# A helical minibinder against the strands and loop of LptE

The starting design was a 65-residue minibinder whose two helices lay against the LPS-assembly lipoprotein LptE from Marinimicrobium.

Target sequence: MSVRSMMIAVLILLTGACGWQLRGSVALSSLTDTLHLTSPDDYGALMVELRNRLSADDIRLTDSPTEARYTLRVNRELVDKRVAAVGSDALASAYELTLRAEFDVLDQRGIPIATRLVSSVTRSYNASSGSAGSSAQEEVLLTREMRTELAQQILRQLQAAINAAQAEGLVSDAPDAPDETPNGETTP

Starting binder sequence: SELDELLYRTWKEIRATKDAIFAVERELEANPGDEGLQAELARLEARLEELYDEMDRLMAEKAAQ

Backbone model:
């Protein structure tokens, strides 16, 4: 047996191991059927996109954190636009746009299970794709597409955080039922 | 438990600090050169970092139980 054949076999095994986790990811709906989604910017475009995606994934959104197994709190979305290239006329010829979201995941009691989670999407676009109005419309369309991708990243990280917390036992039991059984049962 | 209560209290303070940061960021959009608002934002972000360090310690302690 040659050393080359063994090294190739090891390399193939390593690549297979790294890739299988992505394929075997558990859908969010299999980890929870309820979610409380909240933000100080509750009516912002990212929150709308998240609600649309969660509804499409059959996750019931609740108005109260105690009515859901988990809370996703989106703390902020940051939009950064910078000049990526300069043309021969000393004007911007390309821009780089970055959308970044910070968020946390809490259990039903409001105790965090994952904090300071970050997702970001970066895209470039040409400033000279037409008139100034055409460039502005291109930015709007690009930002919408980037928010779709950002929401997908947030939900994948949410899924991973819940999965890890359930596996490690960080998720507490559901809060005690507030219902009090009548105390009139006697056996003698 | 005492650890759960401490986690909850620390998290409440984190939430309050994040809400304050959001409010200051909105005011800065209207007044981007205001040095008082910039200083307040820096103070709140520093406070938030301290709170997250404490939260991380508490969560690690809980996971070790």
């Amino acid at each position: 047996m040659s050393v080359r054949s063994m090294m190739i076999a090891v390399l193939i095994l390593l690549t297979g191991a790294c890739g299988w986790q992505l394929r075997g990811s558990v859908a969010l709906s299999s980890l929870t059927d309820t979610l409380h989604l909240t933000s100080p910017d509750d009516y912002g475009a990212l929150m709308v996109e998240l609600r649309n995606r969660l509804s499409a994934d059959d996750i019931r959104l609740t108005d109260s954190p105690t009515e859901a197994r988990y809370t996703l709190r989106v703390n902020r979305e940051l939009v950064d636009k910078r000049v990526a290239a300069v043309g021969s006329d000393a004007l911007a010829s390309a821009y780089e746009l970055t959308l970044r979201a910070e968020f946390d995941v809490l259990d039903q009691r409001g105790i965090p299970i994952a904090t300071r989670l970050v997702s970001s999407v970066t895209r470039s676009y040409n400033a000279s794709s037409g008139s100034a109005g055409s460039s502005a419309q291109e930015e709007v369309l690009l930002t919408r597409e980037m928010r779709t991708e950002l929401a997908q990243q947030i939900l994948r990280q949410l899924q991973a955080a819940i999965n890890a917390a359930q596996a490690e036992g960080l998720v507490s039991d559901a809060p005690d039922a507030p219902d009090e059984t009548p105390n009139g049962e006697t056996t003698p | 438990s005492e650890l759960d209560e401490l986690l909850y209290r620390t998290w409440k303070e984190i939430r309050a600090t994040k809400d304050a940061i959001f409010a200051v960021e909105r005011e800065l959009e209207a007044n981007p050169g205001d040095e008082g608002l910039q200083a307040e934002l820096a103070r709140l972000e520093a406070r938030l970092e301290e709170l997250y360090d404490e939260m991380d310690r508490l969560m690690a302690e809980k996971a070790a139980q």

Helix 1 ran from a target loop onto the neighboring strands. Binder D4 paired with target R109, L7 rested on target I111, and W11 lay against target D104, L106, P112 and T115. Farther along, binder K18, D19 and E25 formed salt bridges with the strands. Helix 2 placed Y52 against target R116, and M55 and M59 against target P112.

Every structure and outcome described here came from prediction, and nothing was measured. Each round made one or two replacements in the incumbent, the best binder so far, and was judged against it.

## Helix 2 beside target R116

Round 1 introduced Y52K, which was computed to be unfavorable. The tyrosine had rested against target R116, whereas the lysine variant could not be placed reliably. Repulsion between lysine and arginine was a plausible cause, and the starting design stayed.

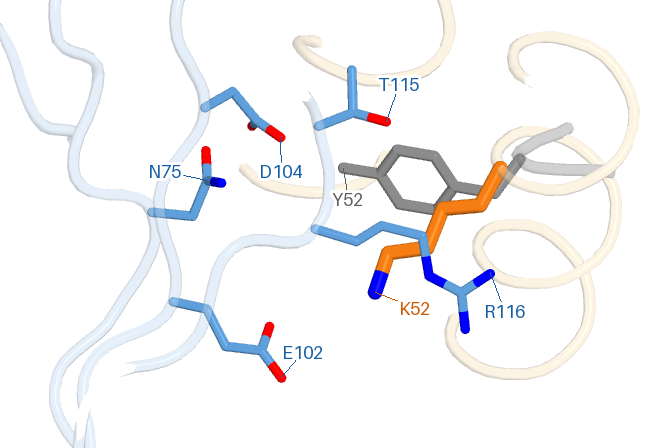
Y52K overlaid on the earlier pose near target D104 and R116, with the old side chain gray, the new one orange and target residues blue. In every panel, a dashed line is a polar contact in that particular model; the text goes by what most predictions agree on, which may be fewer bonds.

In round 2, Y52E was expected to enhance affinity and became the incumbent. Glutamate kept the packing against target R116 and added a salt bridge, suggesting that a complementary charge suited this site. The binder also shifted: L7 reached target P112, while W11 met target R73 and formed a hydrogen bond to target D104.

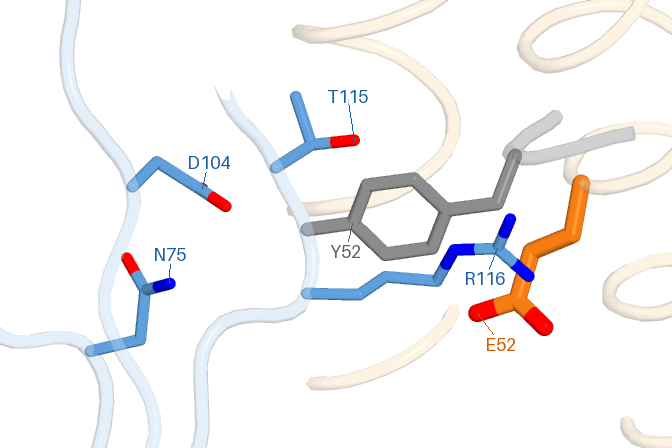
Y52E beside target N75, D104, T115 and R116.

## The loop and the charged strands

Round 3 combined L7I and F22M, a pair computed to be probably unfavorable and not retained. Leucine had touched target I111 and P112, but isoleucine reached only P112. Methionine did not maintain the phenylalanine's contact with target R76, and binder M55 and M59 came away from P112. Reduced packing may have mattered, though neither replacement was isolated.

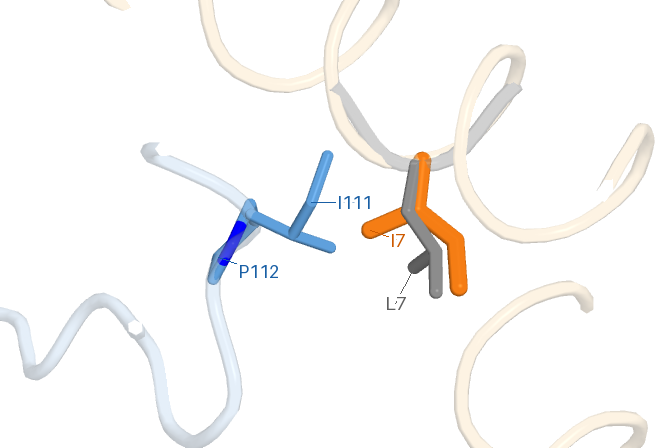
L7I near target I111 and P112, with the old binder overlaid on the new pose.

A large reduction in affinity was expected from E52L and A63S in round 4. No dependable pose emerged. Leucine could not reproduce the salt bridge to target R116, while the alanine had only grazed target E168 and L170, making position 52 the likelier source of the loss.

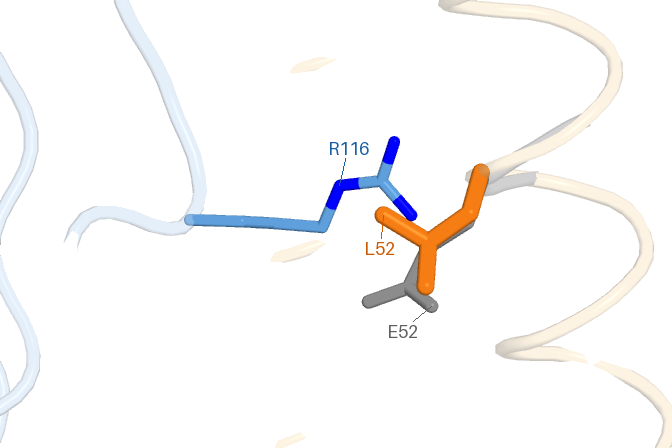
E52L overlaid on the earlier pose beside target R116.

Round 5 tried R15K with K62T and was computed to be strongly unfavorable. Binder R15 had lain on target N75 and bridged to E102 and D104, close to the like charge of R73. Binder K62 had rested on target L170. Shorter side chains might have missed these partners, but the variant's placement was too uncertain to tell.

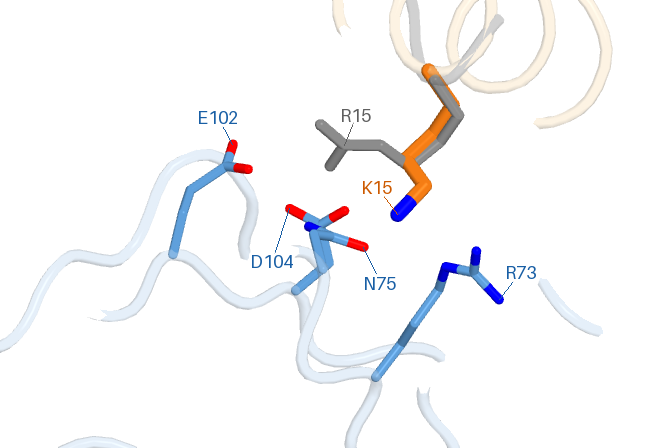
R15K overlaid on the earlier pose among target R73, N75, E102 and D104.

R15H and K62F, in round 6, were expected to reduce affinity sharply. Rings replaced the flexible chains that had reached target N75 and L170, and no convincing arrangement resulted. Either ring may have fitted poorly.

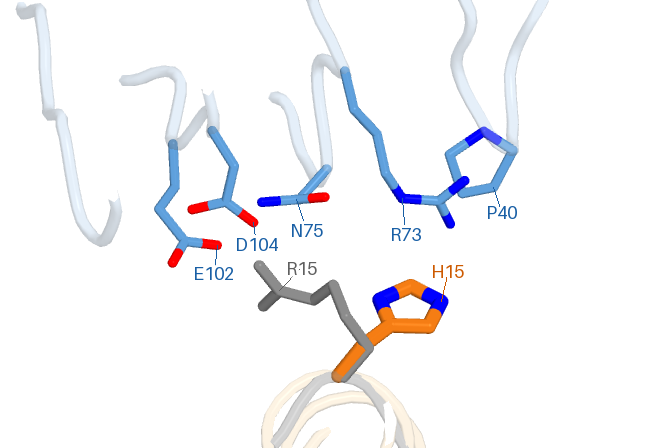
R15H overlaid on the earlier pose near target R73, N75, E102 and D104.

Round 7 tested L7M alone, and it was computed to be unfavorable. Where leucine had nestled against target I111 and P112, methionine merely brushed P112. Binder Y8 gained contact with target G110, but D4 left target I111, F22 left target R76, and W11 lost its hydrogen bond. A looser fit at position 7 seemed to disturb much of helix 1.

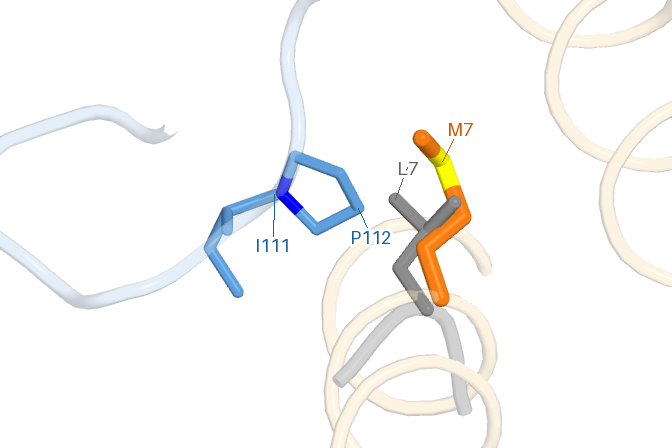
L7M beside target I111 and P112.

Round 8 paired L7I with K62R, and the combination was expected to enhance affinity. Isoleucine again touched only target P112. Arginine preserved the lysine's contact with target L170 and added a hydrogen bond to the P112 backbone. Binder Y8 gained target I111, while M55 lost P112 and M59 lost target I113. Arginine's long reach and multiple hydrogen-bond donors plausibly suited the loop backbone, although its contribution was not isolated. Both replacements joined Y52E in the incumbent.

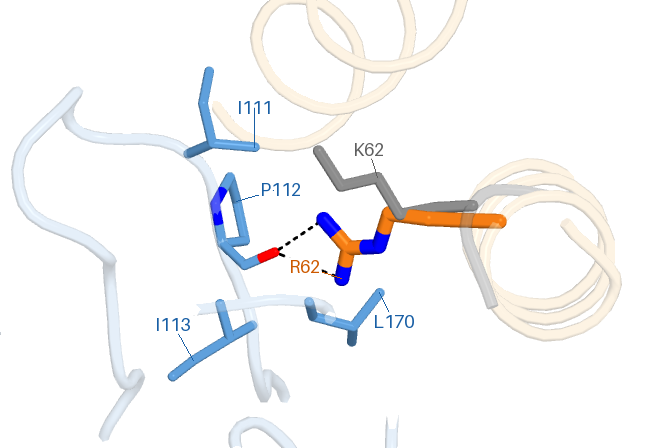
K62R with target I111, P112, I113 and L170.

## Helix 2 and the polar contacts

In round 9, D56S with R62A was computed to be highly unfavorable. Binder D56 had formed a salt bridge with target R116, and R62 had engaged target P112 and L170. The small replacements could supply neither the charge nor the reach, which may explain why the variant found no clear position.

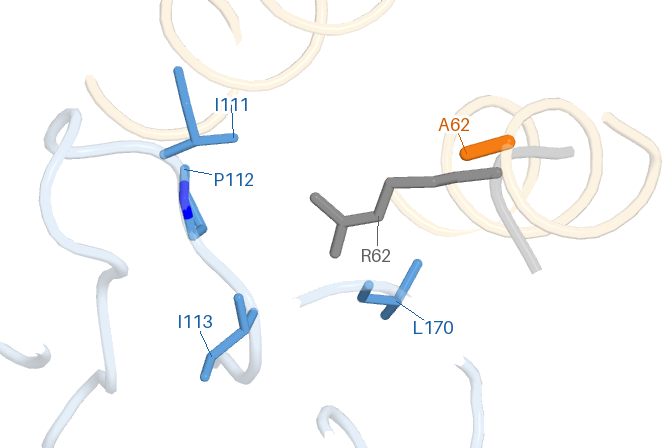
R62A overlaid on the earlier pose near target P112 and L170.

Affinity was expected to fall steeply with M55W and D56Y in round 10. The methionine had only skimmed target T115, while the aspartate had paired with R116. With no trustworthy pose, crowding by two aromatic rings and loss of the salt bridge both remained possible causes.

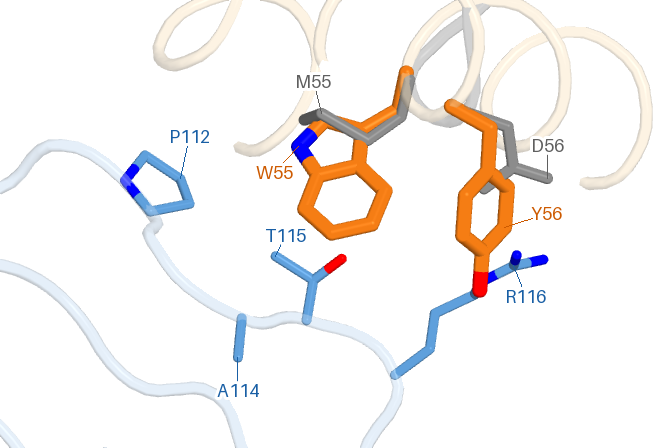
M55W and D56Y overlaid on the earlier pose beside target P112, A114, T115 and R116.

Round 11 brought K18Q and R62D, computed to be very unfavorable together. Glutamine removed the charge that had paired with target E102, and aspartate could not donate arginine's hydrogen bond to the target P112 backbone. Either loss might have accounted for the unresolved binding arrangement.

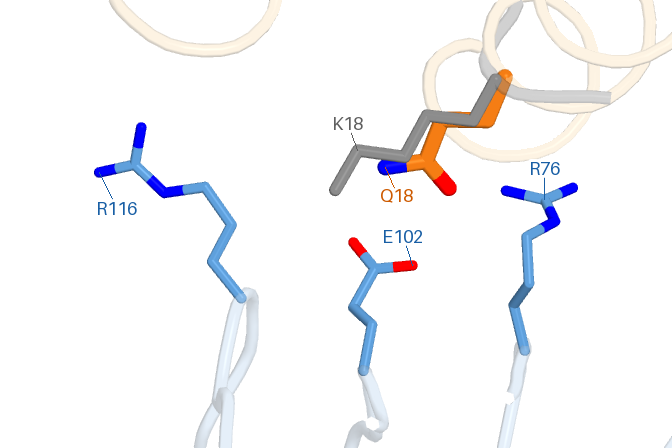
K18Q overlaid on the earlier pose near target R76, E102 and R116.

## Along the face of helix 1

The single replacement D4M, in round 12, was expected to reduce affinity greatly. Methionine retained contact with target I111 but gave up the salt bridge to R109. The binder moved, with W11 gaining target T115 and losing its hydrogen bond to target D104. Hydrophobic contact apparently could not substitute for a charge pair that helped position the helix.

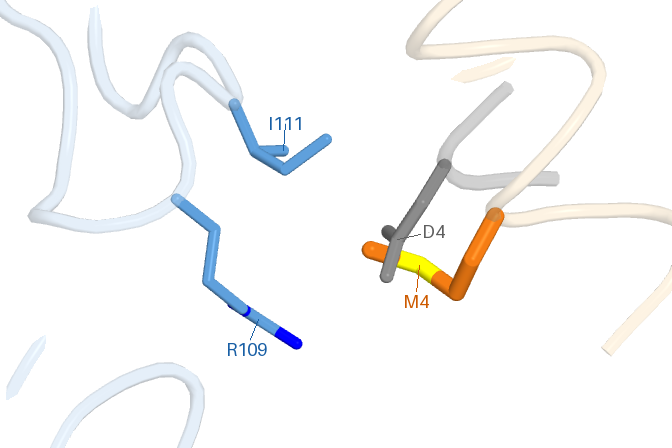
D4M beside target R109 and I111.

Round 13 combined D4Q and R15Y, with a strongly unfavorable computed result. The original residues had formed salt bridges to target R109 and to target E102 and D104, respectively, and the variant had no well-defined pose. Given round 12, losing the charge at position 4 was a reasonable suspect, though the bulky tyrosine may have contributed.

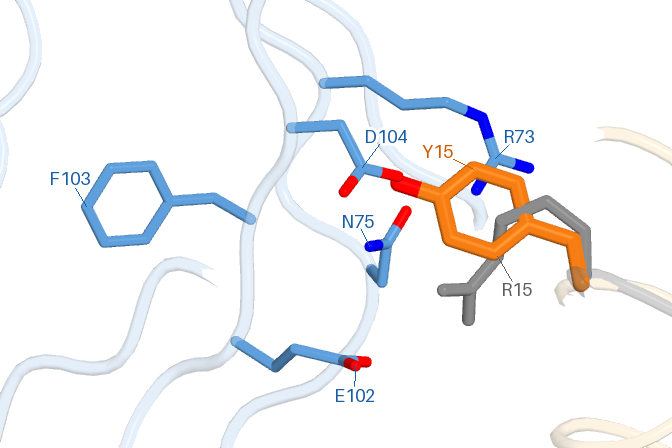
R15Y overlaid on the earlier pose among target R73, N75, E102, F103 and D104.

For I7Y in round 14, the expectation was much reduced affinity. Isoleucine had sat against target P112, whereas the tyrosine variant could not be positioned with confidence. Together with L7M, this suggested a site suited to a compact, branched aliphatic side chain.

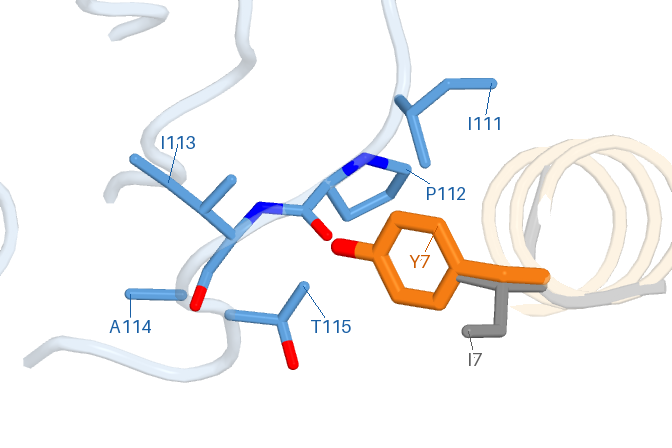
I7Y overlaid on the earlier pose along target residues I111 to T115.

Round 15 introduced R15M and D19E, which were computed to be favorable and entered the incumbent. Methionine kept the contact with target N75, giving up salt bridges to E102 and D104 but removing a positive charge near R73 and R76. Binder D19 had paired with target R76, whereas E19 only grazed R73, and binder E25 now paired with R76. Binder E52 came near the like charge of target E102, and M59 left target P112. Relief of repulsion among the arginines may have outweighed these costs, but neither replacement could be credited alone.

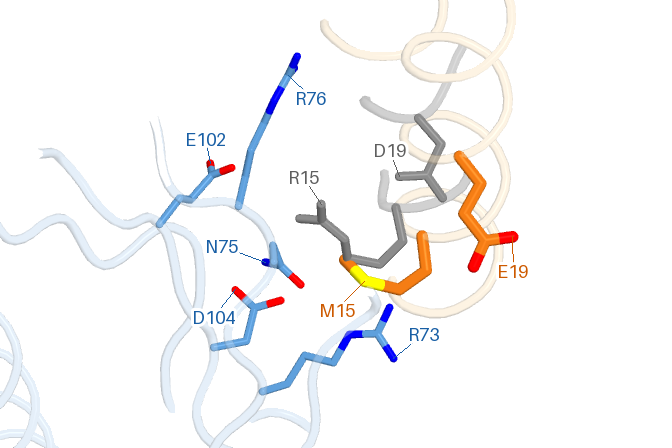
R15M and D19E with target R73, N75, R76, E102 and D104.

W11V and E19Q followed in round 16 and were expected to reduce affinity severely. Tryptophan had covered target L106 and P112 while hydrogen bonding to D104, and the glutamate had scarcely met target R73. The variant lacked a reliable pose, most plausibly because valine offered neither the broad ring nor its hydrogen-bond donor.

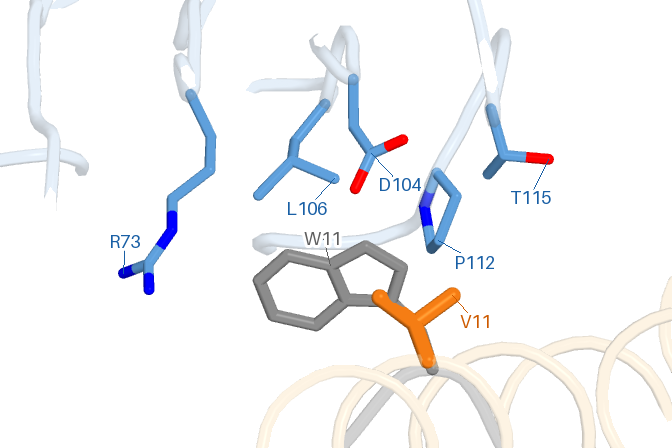
W11V overlaid on the earlier pose near target D104, L106 and P112.

In round 17, E19V with A63G was computed to be markedly unfavorable. Position 19 lost its faint contact with target R73, and position 63 had no persistent partner before or after. Binder Y8 left target I111, and E52 moved away from target E102. These changes did not readily explain so large an effect, although valine and glycine both favor helices less than the residues they replaced.

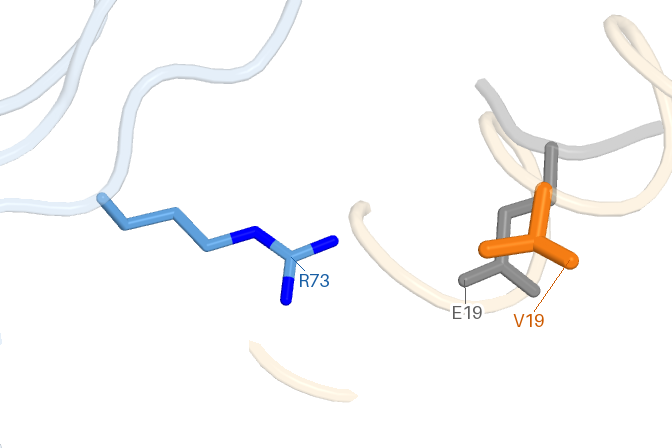
E19V beside target R73.

## The assembled interface

The best design was the incumbent from round 15, carrying L7I, R15M, D19E, Y52E and K62R. It was computed to be far more favorable than the start, and its interface was predicted with confidence.

Final binder sequence: SELDELIYRTWKEIMATKEAIFAVERELEANPGDEGLQAELARLEARLEELEDEMDRLMAERAAQ

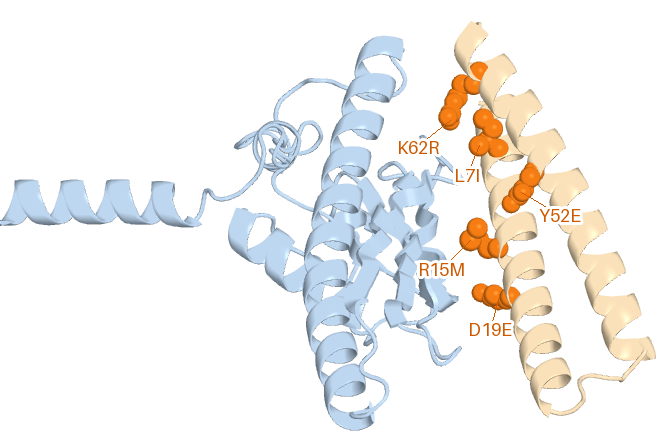
The whole final complex, with the target pale blue, the binder pale orange and side chains that differ from the start as orange spheres.

Against this target, the predictions favored close packing on the loop, surrounded by complementary charges. The binder's packing came from a branched aliphatic residue at position 7, Y8 against target G110 and I111, and W11, which combined a broad surface with a hydrogen bond to target D104. Arginine at binder position 62 held the loop backbone.

Around that center, the favored design placed acidic residues at position 4 for target R109, at 52 and 56 for target R116, and at 25 for target R76, while binder K18 met target E102. Methionine at 15, accompanied by glutamate at 19, suited the arginine-rich strand.

The predictions argued against removing the charge at 4, placing methionine or tyrosine at 7, or putting lysine at 52. Paired replacements also cautioned, less directly, against shrinking W11, putting rings at 15, crowding 55 and 56, and giving up the polar contacts at 18, 52, 56 or 62.